# Designing a minibinder for an HTH tetR-type domain-containing protein from Actinomycetes

Target sequence: MGAKRTKARPGEGDKLRGEILSAADALLGEAGTDEALTLRAVARRTGVSTPSVYAHFPSRDALLEAVCLRVWDELARRMHEHAVEVADPMRALSRRARVYARFALDHPVQYRVLLMRPSGGSSPGAVACFRYLADATAACVRAGILRGEPEVLAMGLWSAMHGCVSLLIAQPGFDWPEEPEALIDTVIRMAGLGTALACRVPRDAIPPSAALADDLDELAAGWEVAADRTG

Starting binder: SSYSNRIFLKMILSALAIAAKYASSLEKLREILKILLFFLRIFGDEDDDENSEEYEKVEKLIRKILRKVDKKIEENS

Co-folded model of the target and the binder:
């Protein structure tokens, strides 16, 4: 069986590039820090020479960026898939938020690199994921659930979820609820309901804190009486 | 979870109190009541916990208020 000249195999470089990225992602997850990521460590894990890795990624920073962008692409895909089968746009937005939060907690190193460090500008992955959020928010505005500029509302909703997951990642020793879902659900409900109500309650109608506390106590007392009667 | 359900229902009741006292019109109050009912359904349906009795009680209260508001709006039209 003489191995004659075979035609070039499309995708052979793409396979190695994918294996390098998978090895890099595994190293990040195992080490819990991006400082363990080196071209040499990835070459060792993939069983190729360091020059072979360099041919695909000319620097550690280029490799790190590529790993993080792949994580962003996977997140965007999951957010889309979980929302596609849901007709109600607010349910779709809520499910995207849960997918986002769980994914961030499952990839804490990548999340730190992408969104918890200063950067010189917006990454294409971050811009694409924000666009998905803005589009989902725009659907809620068209449905009459939210009022306002979709991108401004999306920035607020993203900030709420970012604050939640970044604190869970950065402060693991804080006395959080045992299940992170309890905090995530609380933040989703606060942000969603608060966003829907903010455009509907005029700022000049907001009472002083003392008057509001009295109003809330009156409602709570009435709620207990109504709940007892209906139960 | 029971933790998130209790916080959410308190938010609903707080929003109800604010709307009932400070909404600028019956039409605004009706709009807010409908939004509260919508979010009760959205987040109530997603919870596997057996808190449906508490959700039903809050929903019944809001619907009772909504019926009074709808009747007054109709009387004024």
């Amino acid at each position: 069986m003489g191995a004659k000249r075979t035609k070039a195999r499309p995708g052979e470089g793409d396979k190695l590039r994918g294996e390098i990225l998978s090895a890099a992602d595994a190293l990040l997850g195992e080490a819990g820090t991006d400082e363990a990521l080196t071209l040499r460590a990835v070459a060792r894990r993939t069983g190729v020479s360091t020059p072979s890795v360099y041919a695909h990624f000319p620097s550690r920073d280029a490799l790190l960026e590529a790993v993080c962008l792949r994580v962003w692409d996977e997140l965007a895909r999951r957010m889309h898939e979980h929302a596609v089968e849901v007709a109600d746009p607010m349910r779709a937005l809520s499910r995207r938020a849960r997918v986002y939060a769980r994914f961030a907690l499952d990839h804490p190193v990548q999340y730190r690199v992408l969104l918890m460090r200063p950067s010189g500008g917006s990454s294409p992955g971050a811009v694409a994921c924000f666009r998905y959020l803005a589009d989902a928010t725009a659907a809620c505005v068209r449905a009459g659930i939210l009022r306002g500029e979709p991108e401004v509302l999306a920035m607020g909703l993203w900030s709420a979820m970012h604050g939640c997951v970044s604190l869970l990642i950065a402060q693991p020793g804080f006395d959080w609820p045992e299940e992170p879902e309890a905090l995530i659900d609380t933040v989703i409900r606060m942000a969603g309901l608060g966003t829907a109500l903010a455009c509907r309650v005029p700022r000049d109608a907001i009472p002083p804190s003392a008057a509001l506390a009295d109003d809330l106590d009156e409602l709570a007392a009435g709620w207990e009486v109504a709940a007892d009667r209906t139960g | 979870s029971s933790y998130s359900n209790r916080i959410f229902l308190k938010m609903i009741l707080s929003a109800l109190a604010i709307a009932a006292k400070y909404a600028s019109s019956l039409e605004k109050l009706r709009e807010i009541l409908k939004i509260l009912l919508f979010f009760l359904r959205i987040f109530g349906d997603e919870d596997d916990d057996e808190n449906s009795e508490e959700y039903e009680k809050v929903e019944k209260l809001i619907r009772k208020i909504l019926r009074k508001v709808d009747k007054k709006i109709e009387e004024n039209s």

Every structure and outcome here is a computed prediction, not a laboratory measurement.

## 1. I18->F

Would I regret ordering I18->F, as far as binding goes?

Prediction: Not really; binding is about the same.

In the binder's first helix, I18 rests against target L212. The larger phenylalanine also reaches target V201 and L216, but the extra hydrophobic contact brings no clear gain, so I18 stays.

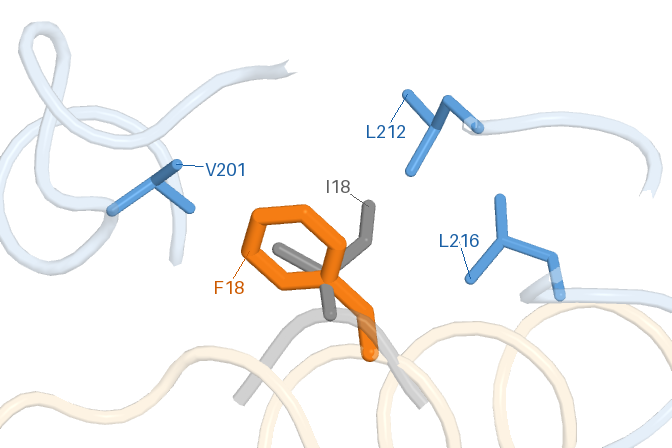
I18->F beside target V201, L212 and L216, with the old side chain gray, the new one orange and target residues blue. Each close-up shows one of several predicted models, with close polar atoms joined by dashes; the discussion ignores those that don't recur across predictions.

## 2. S4->W + D47->W

If S4->W + D47->W were made, would binding suffer?

Prediction: Yes, it would.

Binder S4, early in helix 1, touches target D185 and hydrogen-bonds to R189, which the binder's loop residue D47 grazes. Neither tryptophan can be placed reliably. Bulky rings may crowd this polar patch, though the blame cannot be divided. Both mutations are dropped.

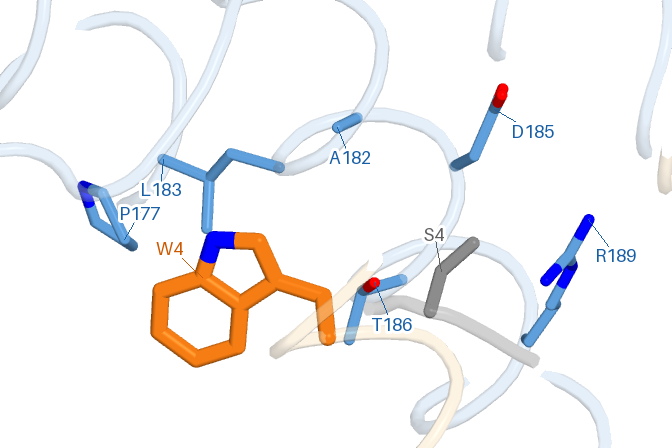
S4->W near target A182, D185, T186 and R189.

## 3. S14->Y

Does S14->Y raise binding?

Prediction: It doesn't; binding is essentially flat.

S14, in helix 1, lies against target L216. Tyrosine only brushes that leucine, and binder I18 loses touch with target L212. The ring seems to find nothing useful to fill, and serine stays.

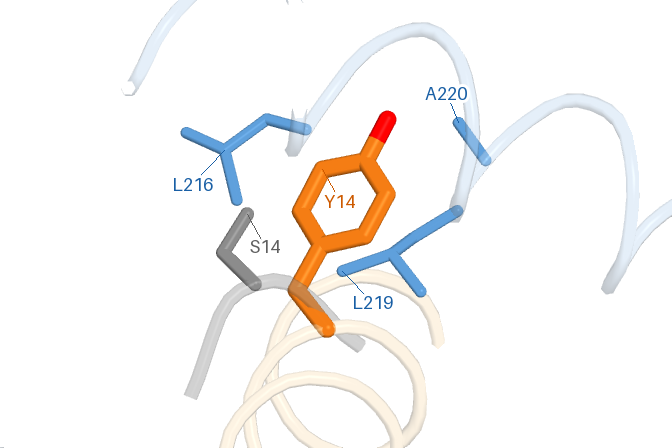
S14->Y near target L216, L219 and A220.

## 4. N5->W + E46->Y

Is the binder weaker or stronger with N5->W + E46->Y?

Prediction: Much weaker.

Binder N5 in helix 1 hydrogen-bonds to target R189, and E46 in helix 2 forms a salt bridge with target R98. The model has no dependable position for either new aromatic. Lost polar pairing or added bulk could be responsible, and the pair is rejected.

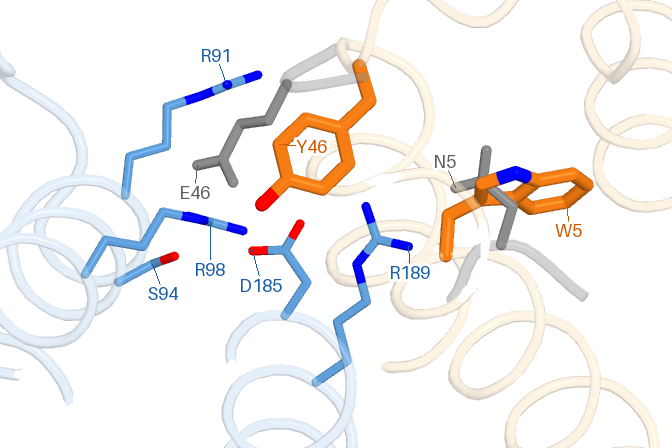
E46->Y + N5->W laid onto the parent's pose, near target R98, D185 and R189.

## 5. E46->M

Is the E46->M variant a weaker or stronger partner for the target?

Prediction: Apparently neither.

Methionine trades the salt bridge for packing against target R98, D185 and R189, while binder S4 gains hydrogen bonds to target T186. Losing this charge alone therefore seems unlikely to explain design 4. The parent sequence keeps E46.

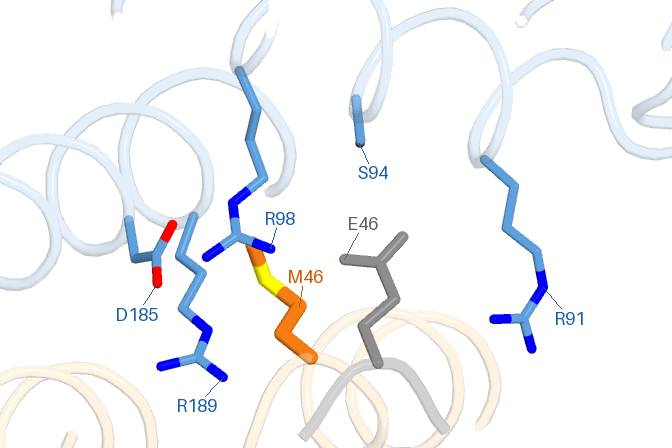
E46->M among target R98, D185 and R189.

## 6. I7->V

May I ask whether I7->V is bad news for binding?

Prediction: It is neither good nor bad.

Valine is a carbon shorter but still meets target T186 from helix 1. Elsewhere, binder L16 leaves target L219, and binder K57 and V58 leave W223, suggesting those contacts contribute little. I7 is retained.

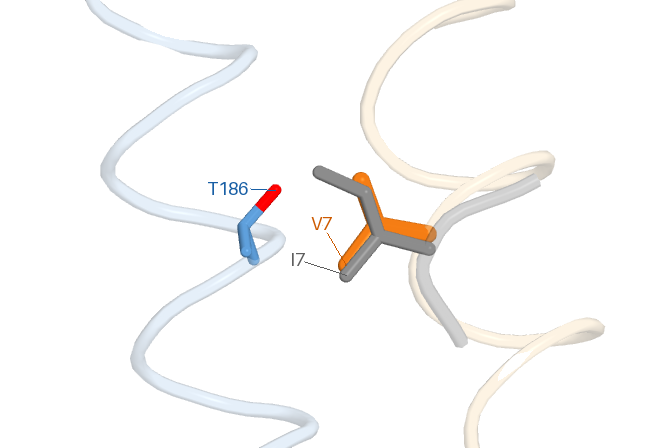
I7->V next to target T186.

## 7. F38->Y

Is F38->Y a mutation I'd regret ordering?

Prediction: No, it improves binding.

F38, in helix 2, sits against target D88, M90 and I145. Tyrosine preserves that packing and adds a hydrogen bond to D88. A ring tipped with a hydroxyl plausibly suits a hydrophobic patch with an acidic edge. Y38 enters the parent sequence.

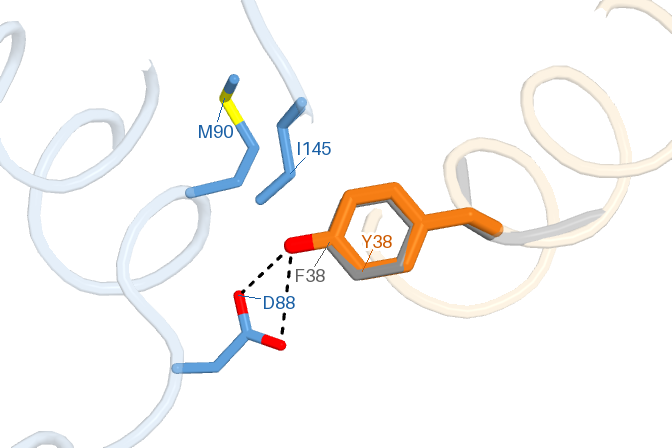
F38->Y with target D88, M90 and I145.

## 8. S1->N + F39->Y

Would binding suffer with S1->N + F39->Y?

Prediction: Yes, binding would weaken.

At the binder's N-terminus, asparagine sits closer against target A182 and hydrogen-bonds to D185. In helix 2, F39 nestles among target M90, I145, G192, L193 and A196. Tyrosine bonds to the G192 backbone but loses I145, and binder S4 loses its bond to target R189.

This largely nonpolar pocket may accommodate a hydroxyl poorly, although neither mutation is tested alone. Both are discarded.

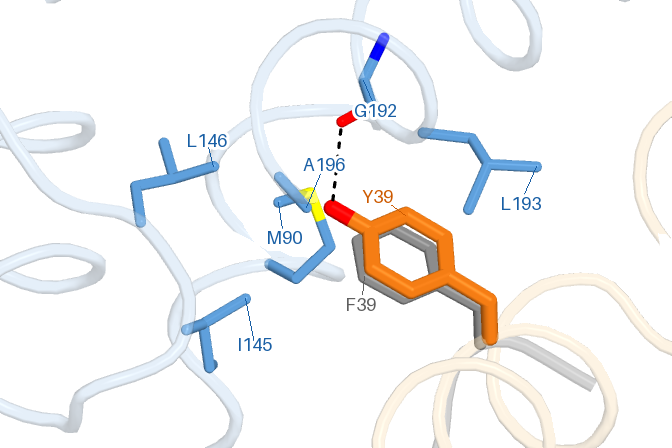
F39->Y among target M90, I145, G192, L193 and A196.

## 9. E54->L

Does E54->L strengthen binding?

Prediction: No, it stays about level.

E54, in helix 3, only skims target W223, and leucine makes no lasting target contact. A hydrophobic side chain presumably offers little without a surface to cover. The parent is unchanged.

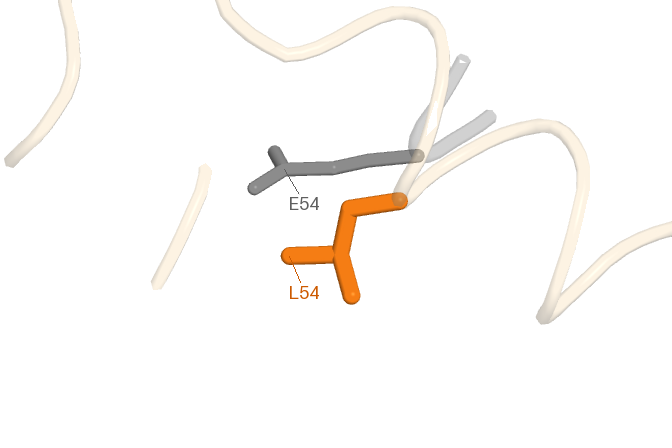
E54->L, with no target residue close enough to draw.

## 10. L36->N

Weaker or stronger: the binder with L36->N?

Prediction: Weaker.

Both side chains at this helix 2 position only graze target L193 and L197, so direct contacts do not explain the decline. Asparagine is polar and a poorer helix former, and may unsettle the binder's own packing. L36 stays.

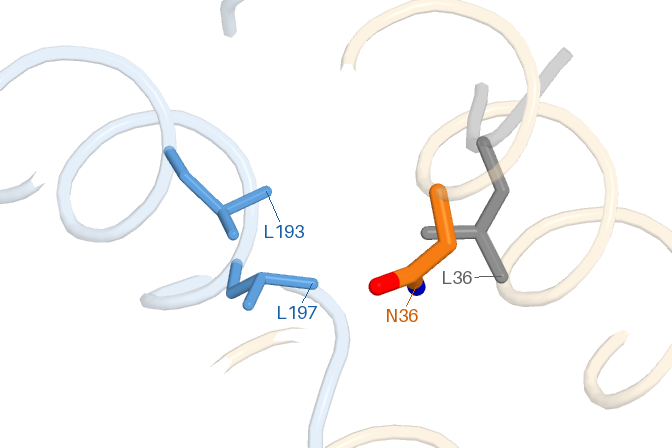
L36->N near target L193 and L197.

## 11. Y3->F

Does Y3->F make a weaker or stronger partner?

Prediction: Neither, it appears.

Without its hydroxyl, this ring at the start of helix 1 shifts from target P177 to T186. The hydroxyl seems dispensable, but removing it gains nothing clear, so Y3 remains.

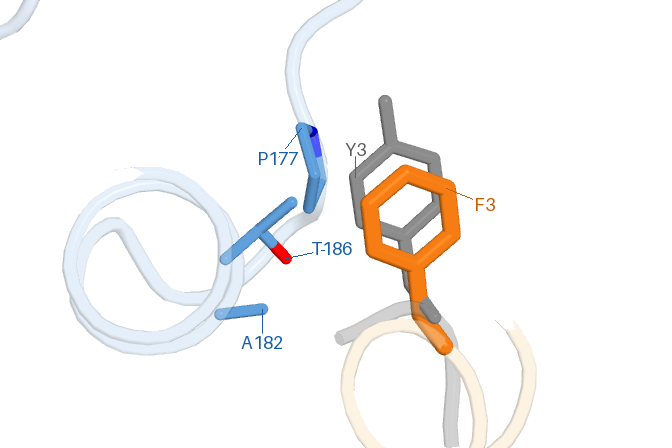
Y3->F near target P177, A182 and T186.

## 12. S14->Y

Is S14->Y bad news now that the parent carries Y38?

Prediction: No, nor is it good news.

This time the tyrosine settles against target L216, as serine does. Position 14 appears to tolerate either size, and S14 is kept.

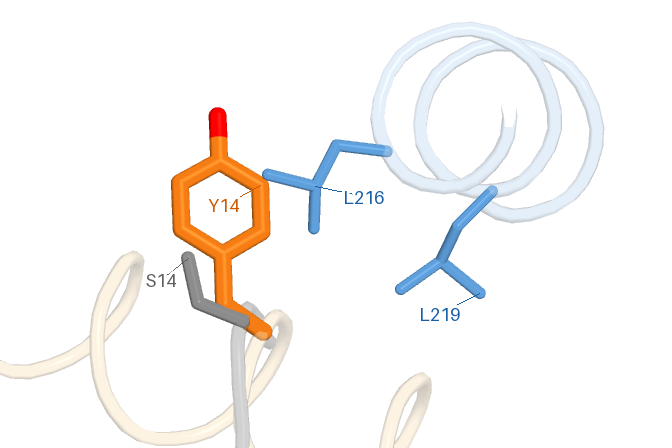
S14->Y beside target L216 and L219.

## 13. I7->L + I42->K

Would I be sorry to have ordered I7->L + I42->K?

Prediction: Probably; binding gets worse.

Leucine at binder position 7 loosens the contact with target T186. In helix 2, I42 lies against target R91; lysine keeps that contact and reaches target D88, without a salt bridge. A positive charge beside arginine may be unfavorable, but either mutation could be responsible. Neither is kept.

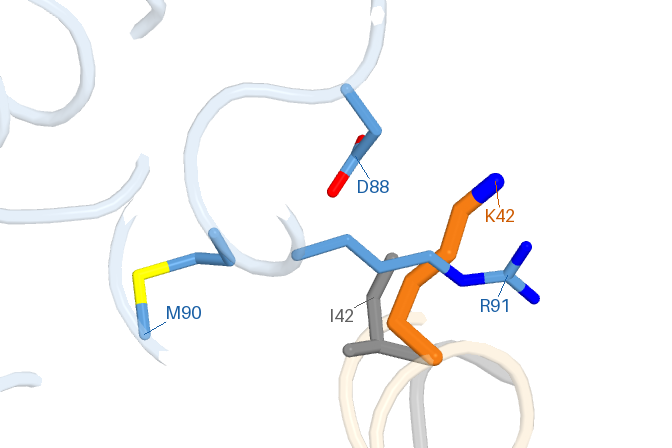
I42->K near target D88, M90 and R91.

## 14. M11->S + F39->L

If the binder had M11->S + F39->L, would binding suffer?

Prediction: Yes, it would decline.

M11, in helix 1, covers target M190 and L193, whereas serine scarcely reaches L193. Leucine at binder position 39 keeps target M90 and L193 but gives up I145, G192 and A196. Both mutations shrink the hydrophobic contact, a likely shared cause. The parent keeps M11 and F39.

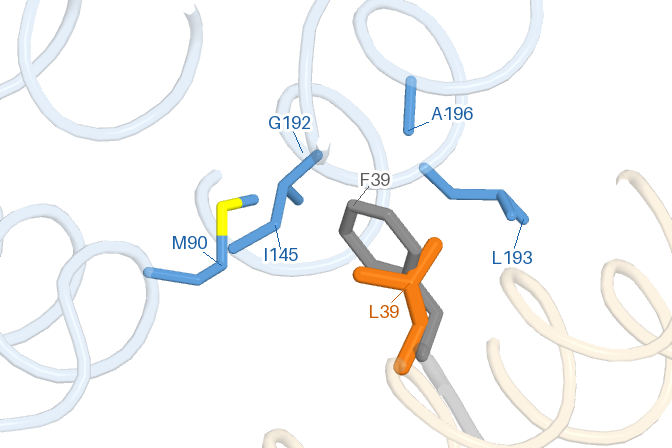
F39->L among target M90, I145, G192, L193 and A196.

## 15. F8->I

Does F8->I raise binding?

Prediction: It does.

F8, in helix 1, leans on target R189 and L193; isoleucine meets R189 and M190. Binder I7 and I42 pick up target M190 and M90, respectively. Binder S4 and N5 lose their hydrogen bonds to target R189, and S4 bonds to T186 instead.

The smaller, branched side chain may let the helix seat better. I8 joins the parent sequence.

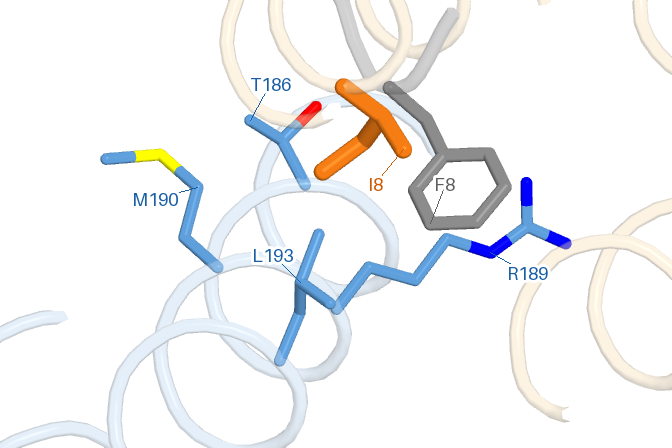
F8->I near target T186, R189, M190 and L193.

## 16. E31->D + I42->M

Is binding weaker or stronger with E31->D + I42->M?

Prediction: Stronger.

Both positions are in helix 2. The shorter aspartate keeps glutamate's salt bridges to target R147 and R200, and methionine, like isoleucine, rests on target M90 and R91.

Unchanged partners leave the gain unexplained. Better salt-bridge geometry or methionine's flexibility could contribute, but neither mutation can be credited alone. Both are carried forward.

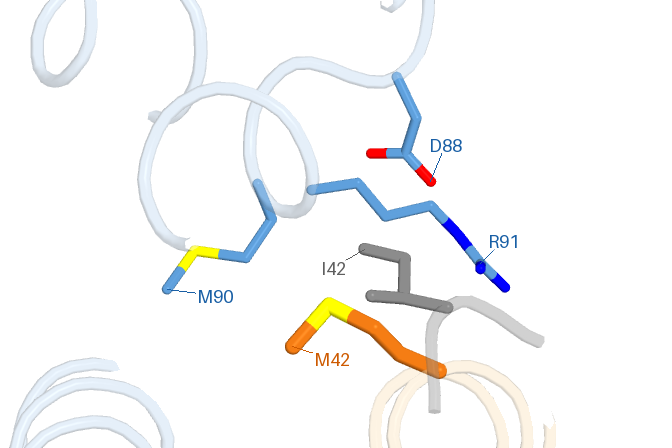
I42->M near target D88, M90 and R91.

## 17. S4->A + Y38->E

Is the S4->A + Y38->E variant a weaker or stronger partner?

Prediction: Weaker, it appears.

Alanine removes binder S4's hydrogen bond to target T186. Glutamate gives up Y38's packing on target M90 and I145 and its hydrogen bond to D88, placing a negative charge near that aspartate instead. Repulsion and lost packing are plausible costs. The pair is set aside.

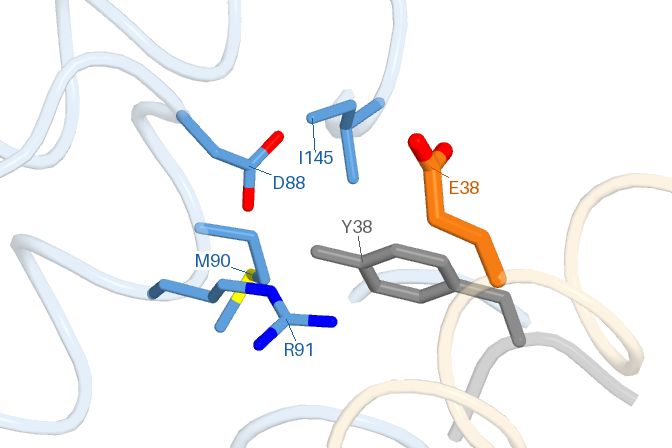
Y38->E near target D88, M90 and I145.

## 18. S4->A

Is S4->A on its own bad news for binding?

Prediction: No, it makes little difference.

Alanine still touches target T186, without the hydrogen bond. That bond appears expendable, which points to Y38->E as the main liability in design 17. S4 stays.

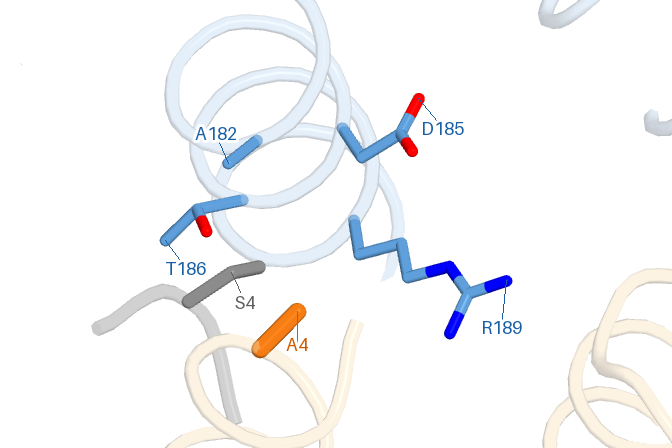
S4->A near target D185, T186 and R189.

## What this target wants from a binder

The best design is design 16, which carries F8->I + E31->D + F38->Y + I42->M and is predicted to bind far better than the starting binder.

Final sequence: SSYSNRIILKMILSALAIAAKYASSLEKLRDILKILLYFLRMFGDEDDDENSEEYEKVEKLIRKILRKVDKKIEENS

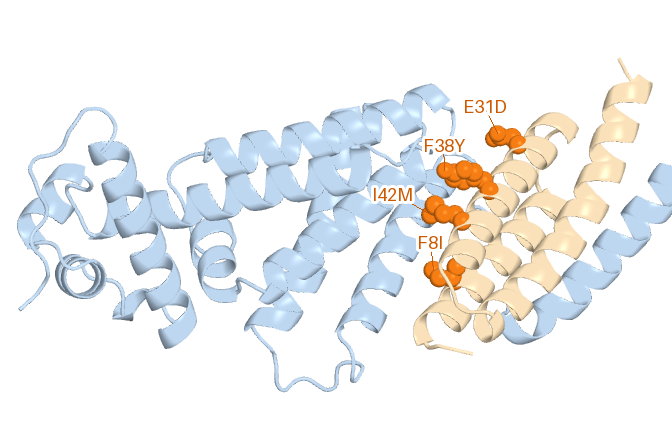
The final complex, with the target pale blue, the binder pale orange and side chains that differ from the start as orange spheres.

The predictions favor a hydrophobic center supplied by binder helices 1 and 2. Binder I7, I8, M11 and I12 cover the patch around target M190 and L193, with isoleucine preferred to phenylalanine at position 8. Binder F39 fills the pocket beside target G192 and A196, while Y38 combines ring packing with a hydrogen bond to target D88.

Around this center, the modelled interface pairs acids with arginines: binder D31 with target R147 and R200, D45 with R91, and E46 and D47 with R189, with E46 also reaching R98. Uncharged M42 lies against target M90 and R91. Individual changes at binder positions 3, 14, 18, 46 and 54 have little predicted effect.

The predictions argue against asparagine at binder position 36 and an acid at 38. With less certainty, because the mutations come in pairs, they also disfavor shrinking M11, replacing F39, putting lysine at 42, and crowding the area around target R189 with tryptophans.